Antibody Fv mutants against a bacterial transcriptional accessory protein

Target, a transcriptional accessory protein from Bacteria: MAFPLDPRDKIETFEFDPRVKTPEDLVTGMELPGIVTNITNFGAFVDIGVHQDGLVHISQLAYRFVKDPNEVVKLHQHVRVKVLEVDRRRHRISLTMKF
Starting binder, an antibody Fv (H: heavy chain, L: light chain, each numbered sequentially): VH: QVQLVQSGSELKKPGASVRISCKASGYTFTSYDLNWVRQAPGQGLEWMGWIDVKLGAITYAQAFTGRFVFSLDTSVNTAYLQINSLEAGDTAVYYCARDGEEEGAAFGYWGQGTLVTVSS VL: QSALTQPPSASGSPGQSVTISCTGTSSDVGKLKYVSWYQQHPGSAPKLIIYEVSKRPSGVPDRFSGSKSGNTASLTVSGLQAEDEADYYCSSEAQDGAIVFGGGTKLTVL

Structure prediction before any mutation:
């Protein structure tokens, strides 16, 4: 016999912002929900639902100096980010968590 | 026309520092990133990292997160690579490279290279 | 160990075709999403000859062509000429955003 889920054990849900589907939908200054997909020595890659990860550079993770991005974010973490720049030529989306 | 002109060759002793310059012309400096690439004698190309010139963000490849320092002076359209505490293994040609006008992370423009020789 | 593997050498006679492979050998680069190729003559800086797998920059002859199948990219040099003797490097982006070069292939024209 299976026990029902405890209602206090909330399942964290995540939804991408429906305003954006592709990088072409992004504008500088948009605030978007995202999921951390990779952590490197120079920052965190974040899926924002446009079929291309954005990068939160290590300088953009917090208002303090960050030596190790793992001090601020974890793989698969749900975050909010703001779009700094979309460079379609280089296939690069620059994001910040400082806002 | 796009040009990347690097400073001249250097002969240094172990433990010294060197700073290589890369002066850009023929384009809007803040519109394109700059990359540094190393090539040891008789060896292949090795990406060292890049500078996002517009945002001032610096990304080092994992192997270059210590003694190597990138910087910019946008008033003279110049990027710098400083190598501290030089070791014999730092002997190489160092290139600066810019993205092309095309999509992707392709390096369409290269400096002529700067030979750094580290010898006792 | 480079994450992009190239044969160390290749050769062909004038007028023939030569194909140089570039294989992603780890999950970090197995996608080969944006592959570029560089030609380097001795004493010179690298020159971009192929970007985005198969596109040629302006001024690169159409006898240079690129393709990809699975985790292997290929550079084909057709109508081989003496000046094609050079080192050739593939490049791609690793999963973590770093740029990776292959180990290089010395092309000899016999």
């Amino acid at each position: 016999m299976a026990f029902p889920l405890d209602p206090r054990d909330k399942i964290e849900t995540f939804e991408f912002d429906p305003r954006v589907k592709t990088p072409e939908d992004l504008v500088t200054g948009m605030e978007l929900p995202g999921i951390v997909t990779n952590i490197t020595n120079f920052g965190a890659f974040v899926d924002i639902g446009v079929h291309q990860d954005g990068l939160v550079h290590i300088s953009q993770l917090a208002y303090r100096f960050v030596k190790d991005p793992n001090e601020v974010v974890k793989l698969h973490q749900h975050v909010r980010v703001k779009v700094l720049e979309v460079d379609r030529r280089r296939h690069r989306i620059s994001l910040t968590m400082k806002f | 026309q796009v040009q990347l002109v690097q400073s001249g060759s250097e002969l240094k002793k172990p433990g010294a520092s060197v700073r290589i310059s890369c002066k850009a012309s023929g384009y809007t400096f803040t519109s394109y990133d700059l990359n540094w690439v190393r090539q040891a004698p008789g060896q292949g190309l090795e990406w060292m990292g890049w500078i996002d010139v517009k945002l001032g963000a610096i990304t080092y490849a994992q192997a270059f997160t210590g003694r190597f320092v990138f910087s910019l002076d946008t008033s003279v359209n110049t990027a710098y690579l400083q190598i501290n505490s030089l070791e014999a293994g730092d002997t190489a040609v160092y290139y600066c490279a810019r993205d092309g006008e095309e999509e992707g992370a392709a390096f369409g423009y290269w400096g002529q290279g700067t030979l750094v020789t580290v010898s006792s | 160990q480079s994450a992009l593997t190239q044969p160390p050498s290749a050769s062909g006679s004038p007028g023939q075709s030569v194909t140089i492979s570039c294989t992603g050998t780890s999950s970090d680069v197995g996608k080969l999403k944006y592959v570029s190729w560089y030609q380097q003559h001795p004493g010179s800086a690298p020159k971009l000859i192929i970007y985005e797998v198969s596109k040629r920059p302006s001024g690169v002859p159409d006898r240079f062509s690129g393709s990809k199948s699975g985790n292997t990219a290929s550079l084909t040099v057709s109508g081989l000429q003496a000046e094609d003797e050079a080192d050739y490097y593939c490049s791609s982006e690793a999963q973590d955003g770093a740029i990776v070069f292959g180990g290089g292939t010395k092309l000899t024209v016999l």

Everything said here about structure and binding is computed; none of it has been measured.

1. The first mutant carries H:N35R. H:N35 sits in CDR-H1 and makes only a glancing contact with the target's R90. The mutant's engagement with the target likely fades, so the template stays as it is. The model gives no reliable placement for the new arginine. A probable reason is charge: it brings a positive side chain towards a target patch that already holds R90 and R92.

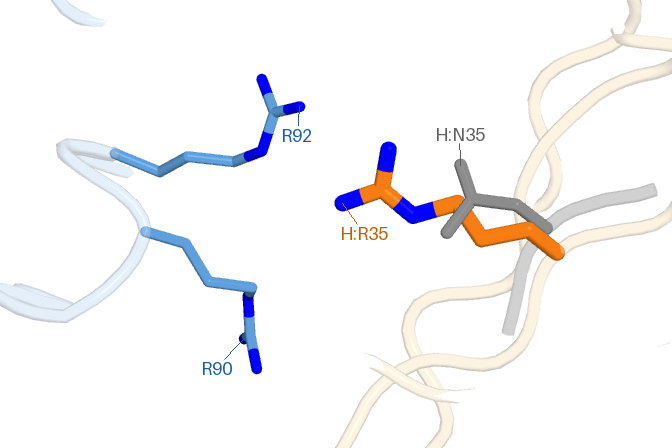
Close-up of H:N35R with the target's R90 and R92; the old side chain is gray, the new one orange and the target's residues blue. These views use one predicted model apiece and draw its polar contacts as dashes; a bond that most other predictions lack is treated as absent in the text.

2. The next swap is H:A57N in CDR-H2, where the small H:A57 rests against the target's H57. Under H:A57N, the predicted affinity of this binder moves downward, and the template is kept. Where the asparagine goes is uncertain in the model. Perhaps a polar side chain suits this contact less well than a small nonpolar one.

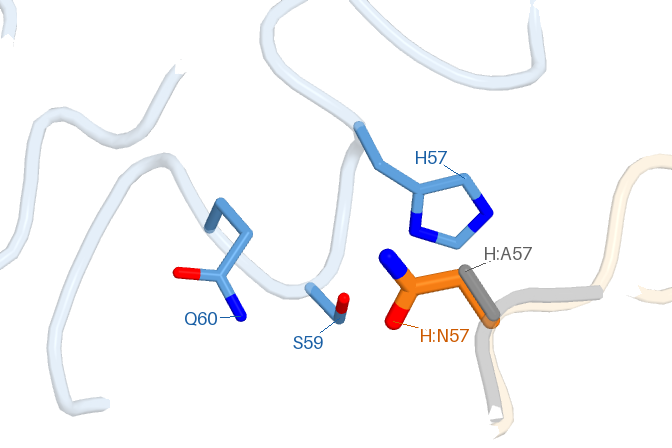
Close-up of H:A57N, laid onto the earlier design's pose, with the target's H57, S59 and Q60.

3. This mutant pairs H:Y32I in CDR-H1 with H:D52K in CDR-H2. H:Y32 lies against the target's R89, while H:D52 sits close to the target's E85, negative beside negative. Together the two swaps likely disfavor complex formation, and neither is carried forward. Neither new side chain is placed with confidence. On charge alone, a lysine near E85 should help, so the contacts don't explain the result, and the pair can't be separated here.

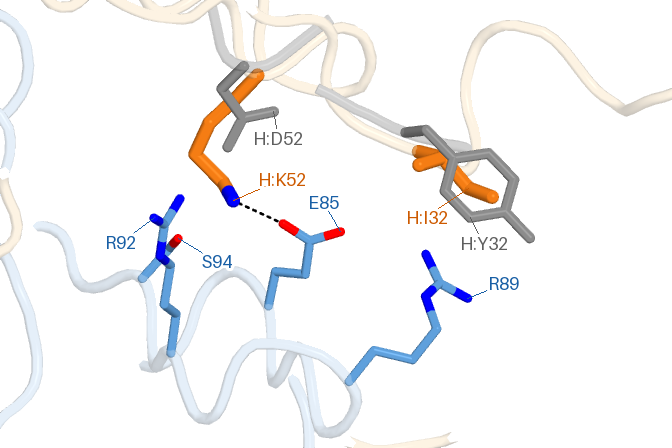
Close-up of H:Y32I and H:D52K with the target's E85, R89, R92 and S94.

4. A single change is made to the template: H:D52V, which takes the negative charge away from the target's E85 without adding a positive one. The predicted outcome for binding is a decline, and H:D52 stays. The valine's position is unresolved. Removing a like-charge contact would be expected to help, so its listed contact doesn't show why the aspartate is preferred.

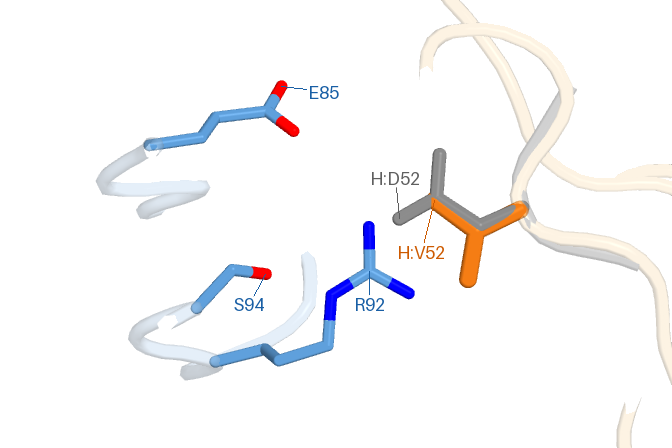
Close-up of H:D52V with the target's E85, R92 and S94.

5. Two arginines go in together, H:S31R in CDR-H1 and H:G104R in CDR-H3. The backbone of H:S31 hydrogen-bonds to the target's R89, and H:G104 just reaches R89 and R90. This binder is likely looser than the template, which is retained. The model can't settle either arginine. Both add positive charge near target arginines, a plausible cause, though the blame can't be divided between them.

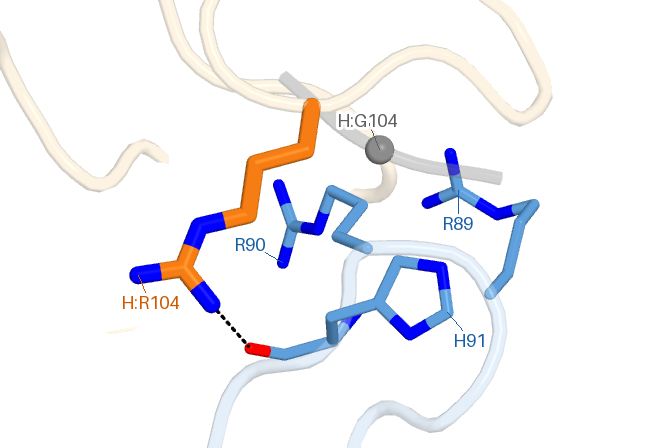
Close-up of H:G104R with the target's R89, R90 and H91.

6. Two neighbours in CDR-H2 change at once: H:A57D and H:I58T. H:A57 rests on the target's H57, and H:I58 hydrogen-bonds to the same histidine through its backbone. The mutant is thought to be far less able to bind the target, and both swaps are dropped. Their new contacts can't be read reliably. Both replace nonpolar side chains with polar or charged ones, which may be the problem, but the two effects are not isolated.

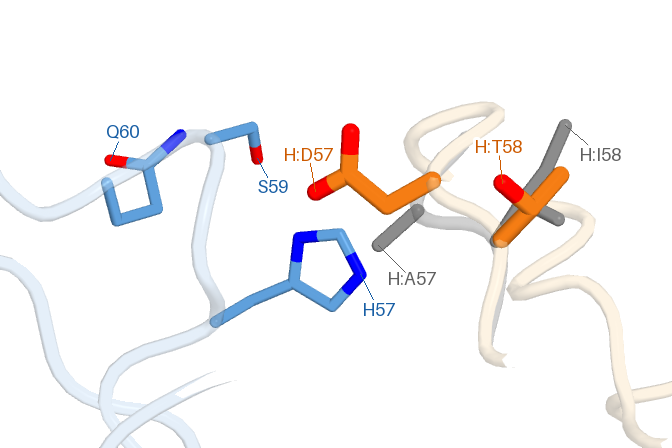
Close-up of H:A57D and H:I58T, laid onto the earlier design's pose, with the target's H57, S59 and Q60.

7. H:D33L in CDR-H1 is combined with H:E103H in CDR-H3. H:D33 forms salt bridges with the target's R90 and R92, whereas H:E103 has no lasting contact. The mutant's engagement with the target likely fades, and the template is unchanged. Neither replacement has a dependable pose. Leucine can't form the salt bridges of H:D33, which probably matters, although the histidine may contribute too.

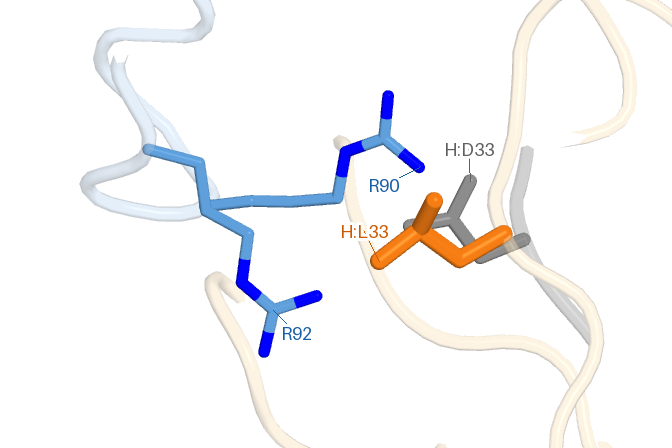
Close-up of H:D33L with the target's R90 and R92.

8. This mutant joins H:D99E in CDR-H3 to L:G97W in CDR-L3. H:D99 makes salt bridges with the target's R89 and R90; L:G97 grazes F42 and F45. With both swaps, the predicted affinity moves upward, and the pair becomes part of the template. H:E99 keeps both salt bridges. L:W97 now lies against the target's F45, L55, R92 and I93, and its backbone hydrogen-bonds to R92. The large aromatic surface is a likely contributor, but the credit is shared.

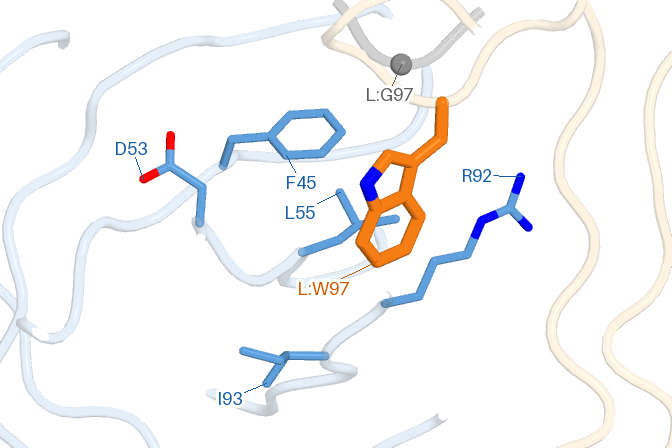
Close-up of L:G97W with the target's F45, D53, L55, R92 and I93.

9. Next door in CDR-L3 comes L:D96Y. In the current template, L:D96 contacts the target's T40, F42 and F45. The swap likely favors complex formation and is carried forward. L:Y96 rests on N38 and F45, even though salt bridges from H:E99 to R89 and from L:E93 to R92 drop out of the model. An aromatic ring probably suits F45 better than a charged side chain does.

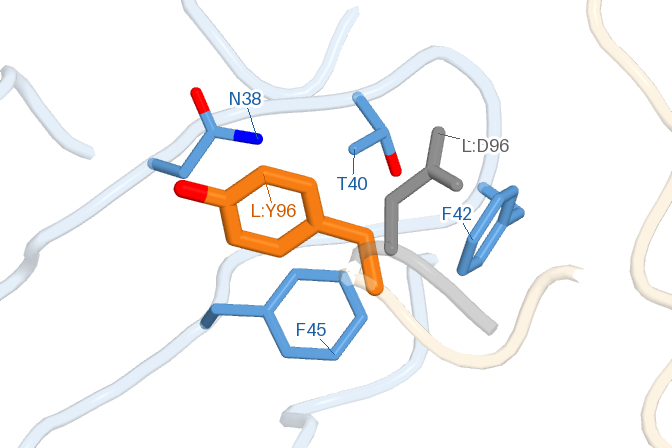
Close-up of L:D96Y with the target's N38, T40, F42 and F45.

10. H:E103Q removes a negative charge from CDR-H3 at nearly constant size. In this template, H:E103 lies against the target's R89. The predicted outcome for binding is a decline, so the glutamate is kept. H:Q103 hardly reaches R89, and a backbone hydrogen bond between H:G104 and R89 is also lost. Weaker attraction to the positive R89 is a reasonable inference.

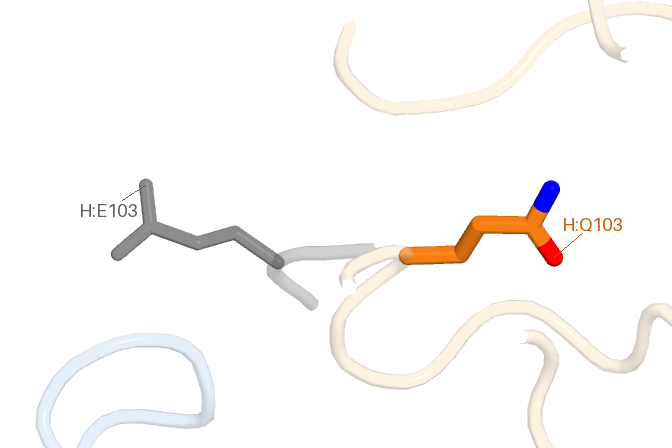
Close-up of H:E103Q, with the old binder laid onto the new pose and no target residue close enough to be drawn.

11. CDR-H2 changes again, with H:A57M and H:I58L together. H:A57 still contacts the target's H57, and the backbone of H:I58 still hydrogen-bonds to it. This binder is likely tighter than the template, and both swaps are carried forward. H:M57 touches H57 and Q60, and H:L58 keeps the backbone bond. Nearby, H:L55 now meets L84, and H:T59 hydrogen-bonds to H57. The longer nonpolar side chain of H:M57 may help by covering more surface, but the pair was tested only as a pair.

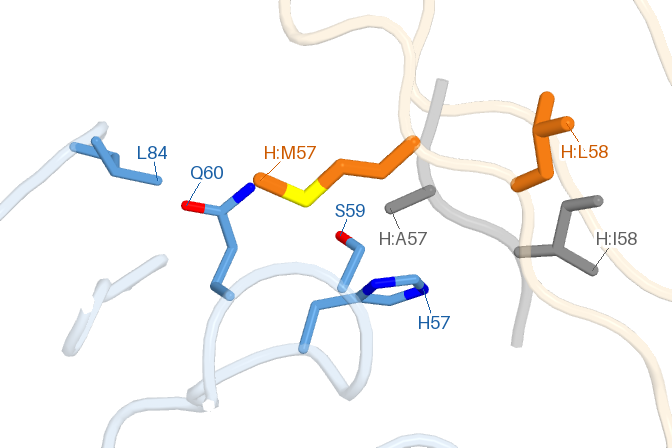
Close-up of H:A57M and H:I58L with the target's H57, S59, Q60 and L84.

12. L:W97R tests the tryptophan in CDR-L3, which covers the target's F45, L55, R92 and I93 and hydrogen-bonds to R92 through its backbone. The mutant is thought to be far less able to bind the target, so L:W97 stays. The arginine touches only R92, positive against positive, and the contacts with F45, L55 and I93 vanish. Like charge and lost aromatic surface both fit the large drop.

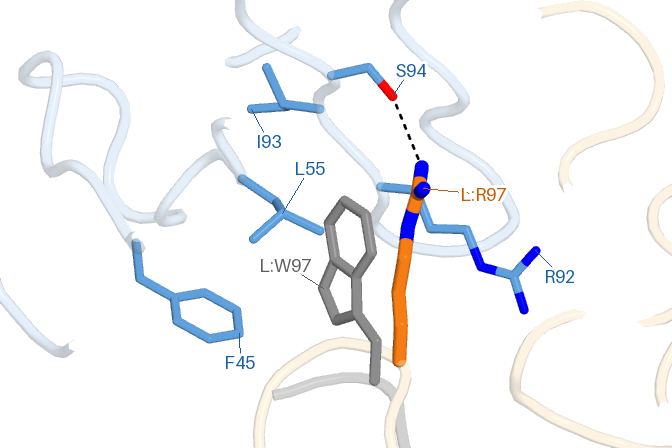
Close-up of L:W97R with the target's F45, L55, R92, I93 and S94.

13. H:E99R in CDR-H3 is paired with L:Y34F in CDR-L1. H:E99 forms salt bridges with the target's R89 and R90, despite sitting near the negative D87; L:Y34 packs against H91 and hydrogen-bonds to it. The mutant's engagement with the target likely fades sharply, and the template holds. H:R99 now faces R89 and R90 with like charge, while L:F34 keeps the packing but not the hydrogen bond. The charge reversal is a likely major factor, though it is not isolated.

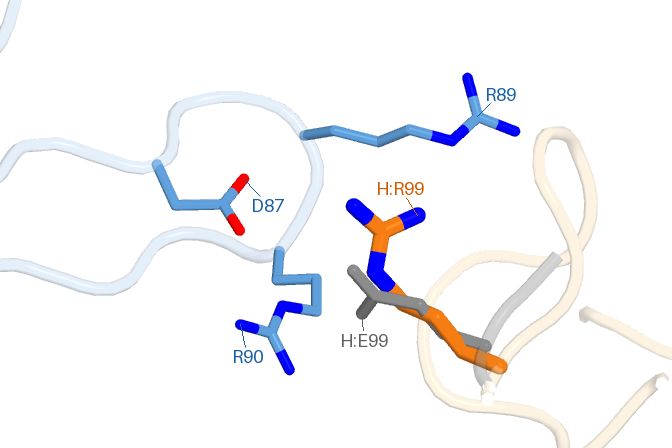
Close-up of H:E99R with the target's D87, R89 and R90.

14. H:E103W is made alongside L:W97E. H:E103 brushes the target's R89 and H91, and L:W97 has its broad contact with F45, L55, R92 and I93. Under the two swaps, the predicted affinity moves steeply downward, and neither is kept. Neither new side chain holds a steady contact. Losing the aromatic surface at L:97 probably hurts, and the glutamate makes no compensating salt bridge with R92; the share due to H:E103W is unknown.

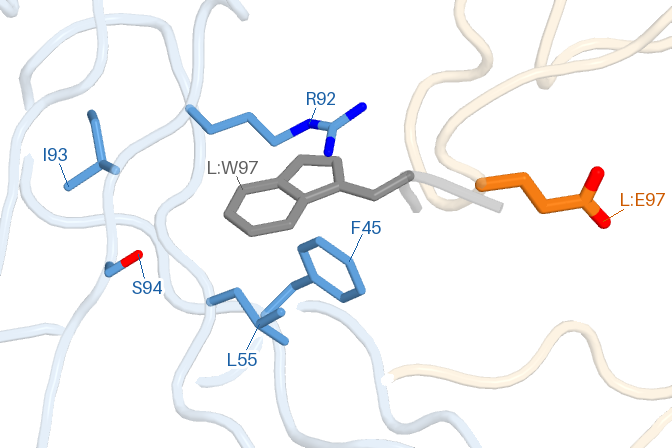
Close-up of L:W97E with the target's F45, L55, R92, I93 and S94.

15. H:E103Q returns, now with L:W97I, so the same two positions lose a charge and an aromatic ring. The pair likely disfavors complex formation, and the template remains. H:Q103 has no lasting contact, while L:I97 touches only F42 and R92 of the target. Isoleucine is nonpolar but smaller than tryptophan, which may explain the reduced contact. H:E103Q also lost ground alone, so both swaps may contribute.

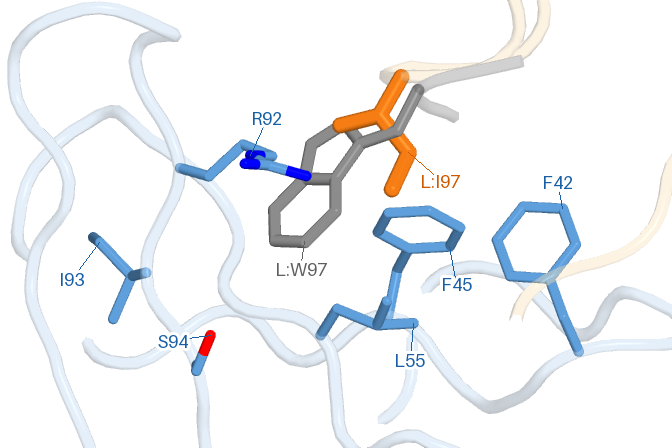
Close-up of L:W97I with the target's F42, F45, L55, R92, I93 and S94.

16. H:Y32L in CDR-H1 is combined with L:Y96F in CDR-L3. H:Y32 only skims the target's R89 in this template, and L:Y96 rests on N38, T40 and F45. For binding, the predicted outcome is roughly no change, and the template is not replaced. H:L32 still skims R89, and L:F96 keeps all three contacts. The tyrosine's hydroxyl at L:96 therefore seems dispensable, unless the two swaps offset each other.

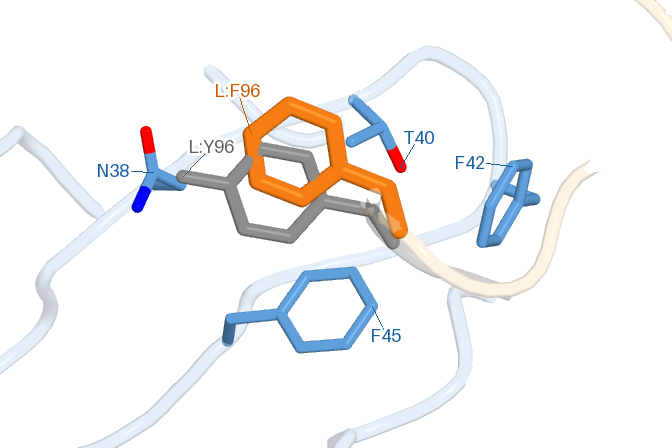
Close-up of L:Y96F with the target's N38, T40, F42 and F45.

17. Two side chains are cut back to alanine, H:L55A in CDR-H2 and L:Y34A in CDR-L1. H:L55 packs against the target's L84; L:Y34 packs against H91 and hydrogen-bonds to it. This binder is likely looser than the template, and both original residues stay. Neither alanine makes a steady contact. Lost side-chain surface is the probable reason, with the two losses not separated.

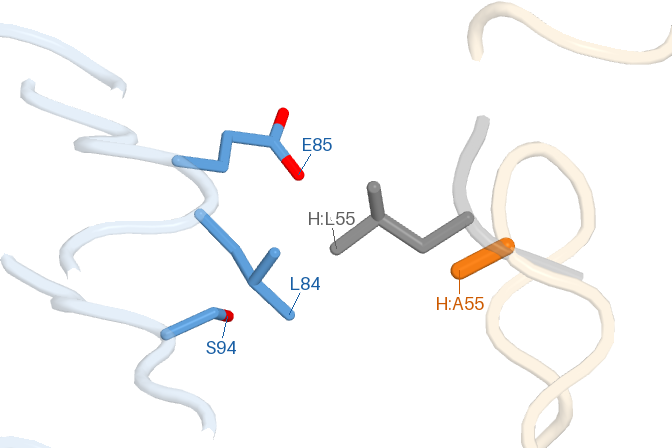
Close-up of H:L55A with the target's L84, E85 and S94.

The overall best is therefore the mutant from paragraph 11, which carries H:D99E, L:G97W, L:D96Y, H:A57M and H:I58L. It is predicted to bind far better than the starting design, with moderate confidence in its modelled interface.

Final design: VH: QVQLVQSGSELKKPGASVRISCKASGYTFTSYDLNWVRQAPGQGLEWMGWIDVKLGMLTYAQAFTGRFVFSLDTSVNTAYLQINSLEAGDTAVYYCAREGEEEGAAFGYWGQGTLVTVSS VL: QSALTQPPSASGSPGQSVTISCTGTSSDVGKLKYVSWYQQHPGSAPKLIIYEVSKRPSGVPDRFSGSKSGNTASLTVSGLQAEDEADYYCSSEAQYWAIVFGGGTKLTVL

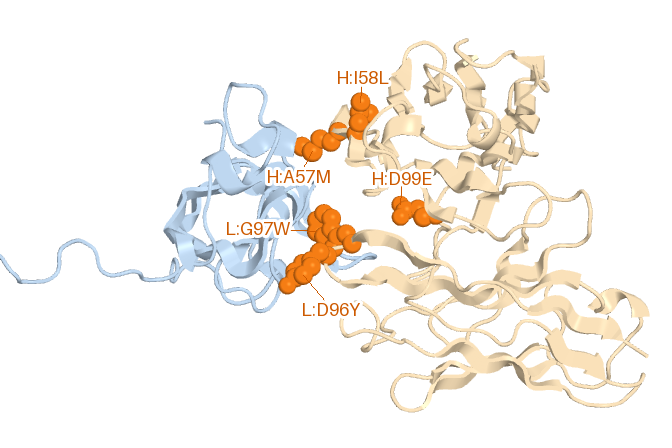
The whole final complex, with the target in pale blue, the binder in pale orange and the side chains that differ from the start as orange spheres.

What this target wants from a binder

The predictions favor a large aromatic side chain at L:97, over the target's F45, L55, R92 and I93. Arginine fails there on its own, and glutamate and isoleucine fail in company with changes at H:103. At L:96 an aromatic ring beats aspartate, and tyrosine and phenylalanine look interchangeable.

The target's R89, R90 and R92 call for negative charge. Acids are favored at H:99 and H:33, though the losing swaps at both came with partners. H:E103 is worth keeping, since glutamine loses there even alone. Added arginines are best avoided: every mutant with one, at H:31, H:35, H:99, H:104 or L:97, is predicted to be worse.

Around the target's H57 and Q60, H:57 favors a nonpolar side chain. Methionine wins there together with H:I58L, while asparagine loses alone and aspartate loses with H:I58T. H:L55 against L84 and L:Y34 against H91 both look useful, but alanine was tried at them only jointly. H:D52 should stay, for reasons the contacts don't reveal. H:32 seems more forgiving, as leucine is tolerated there alongside L:Y96F.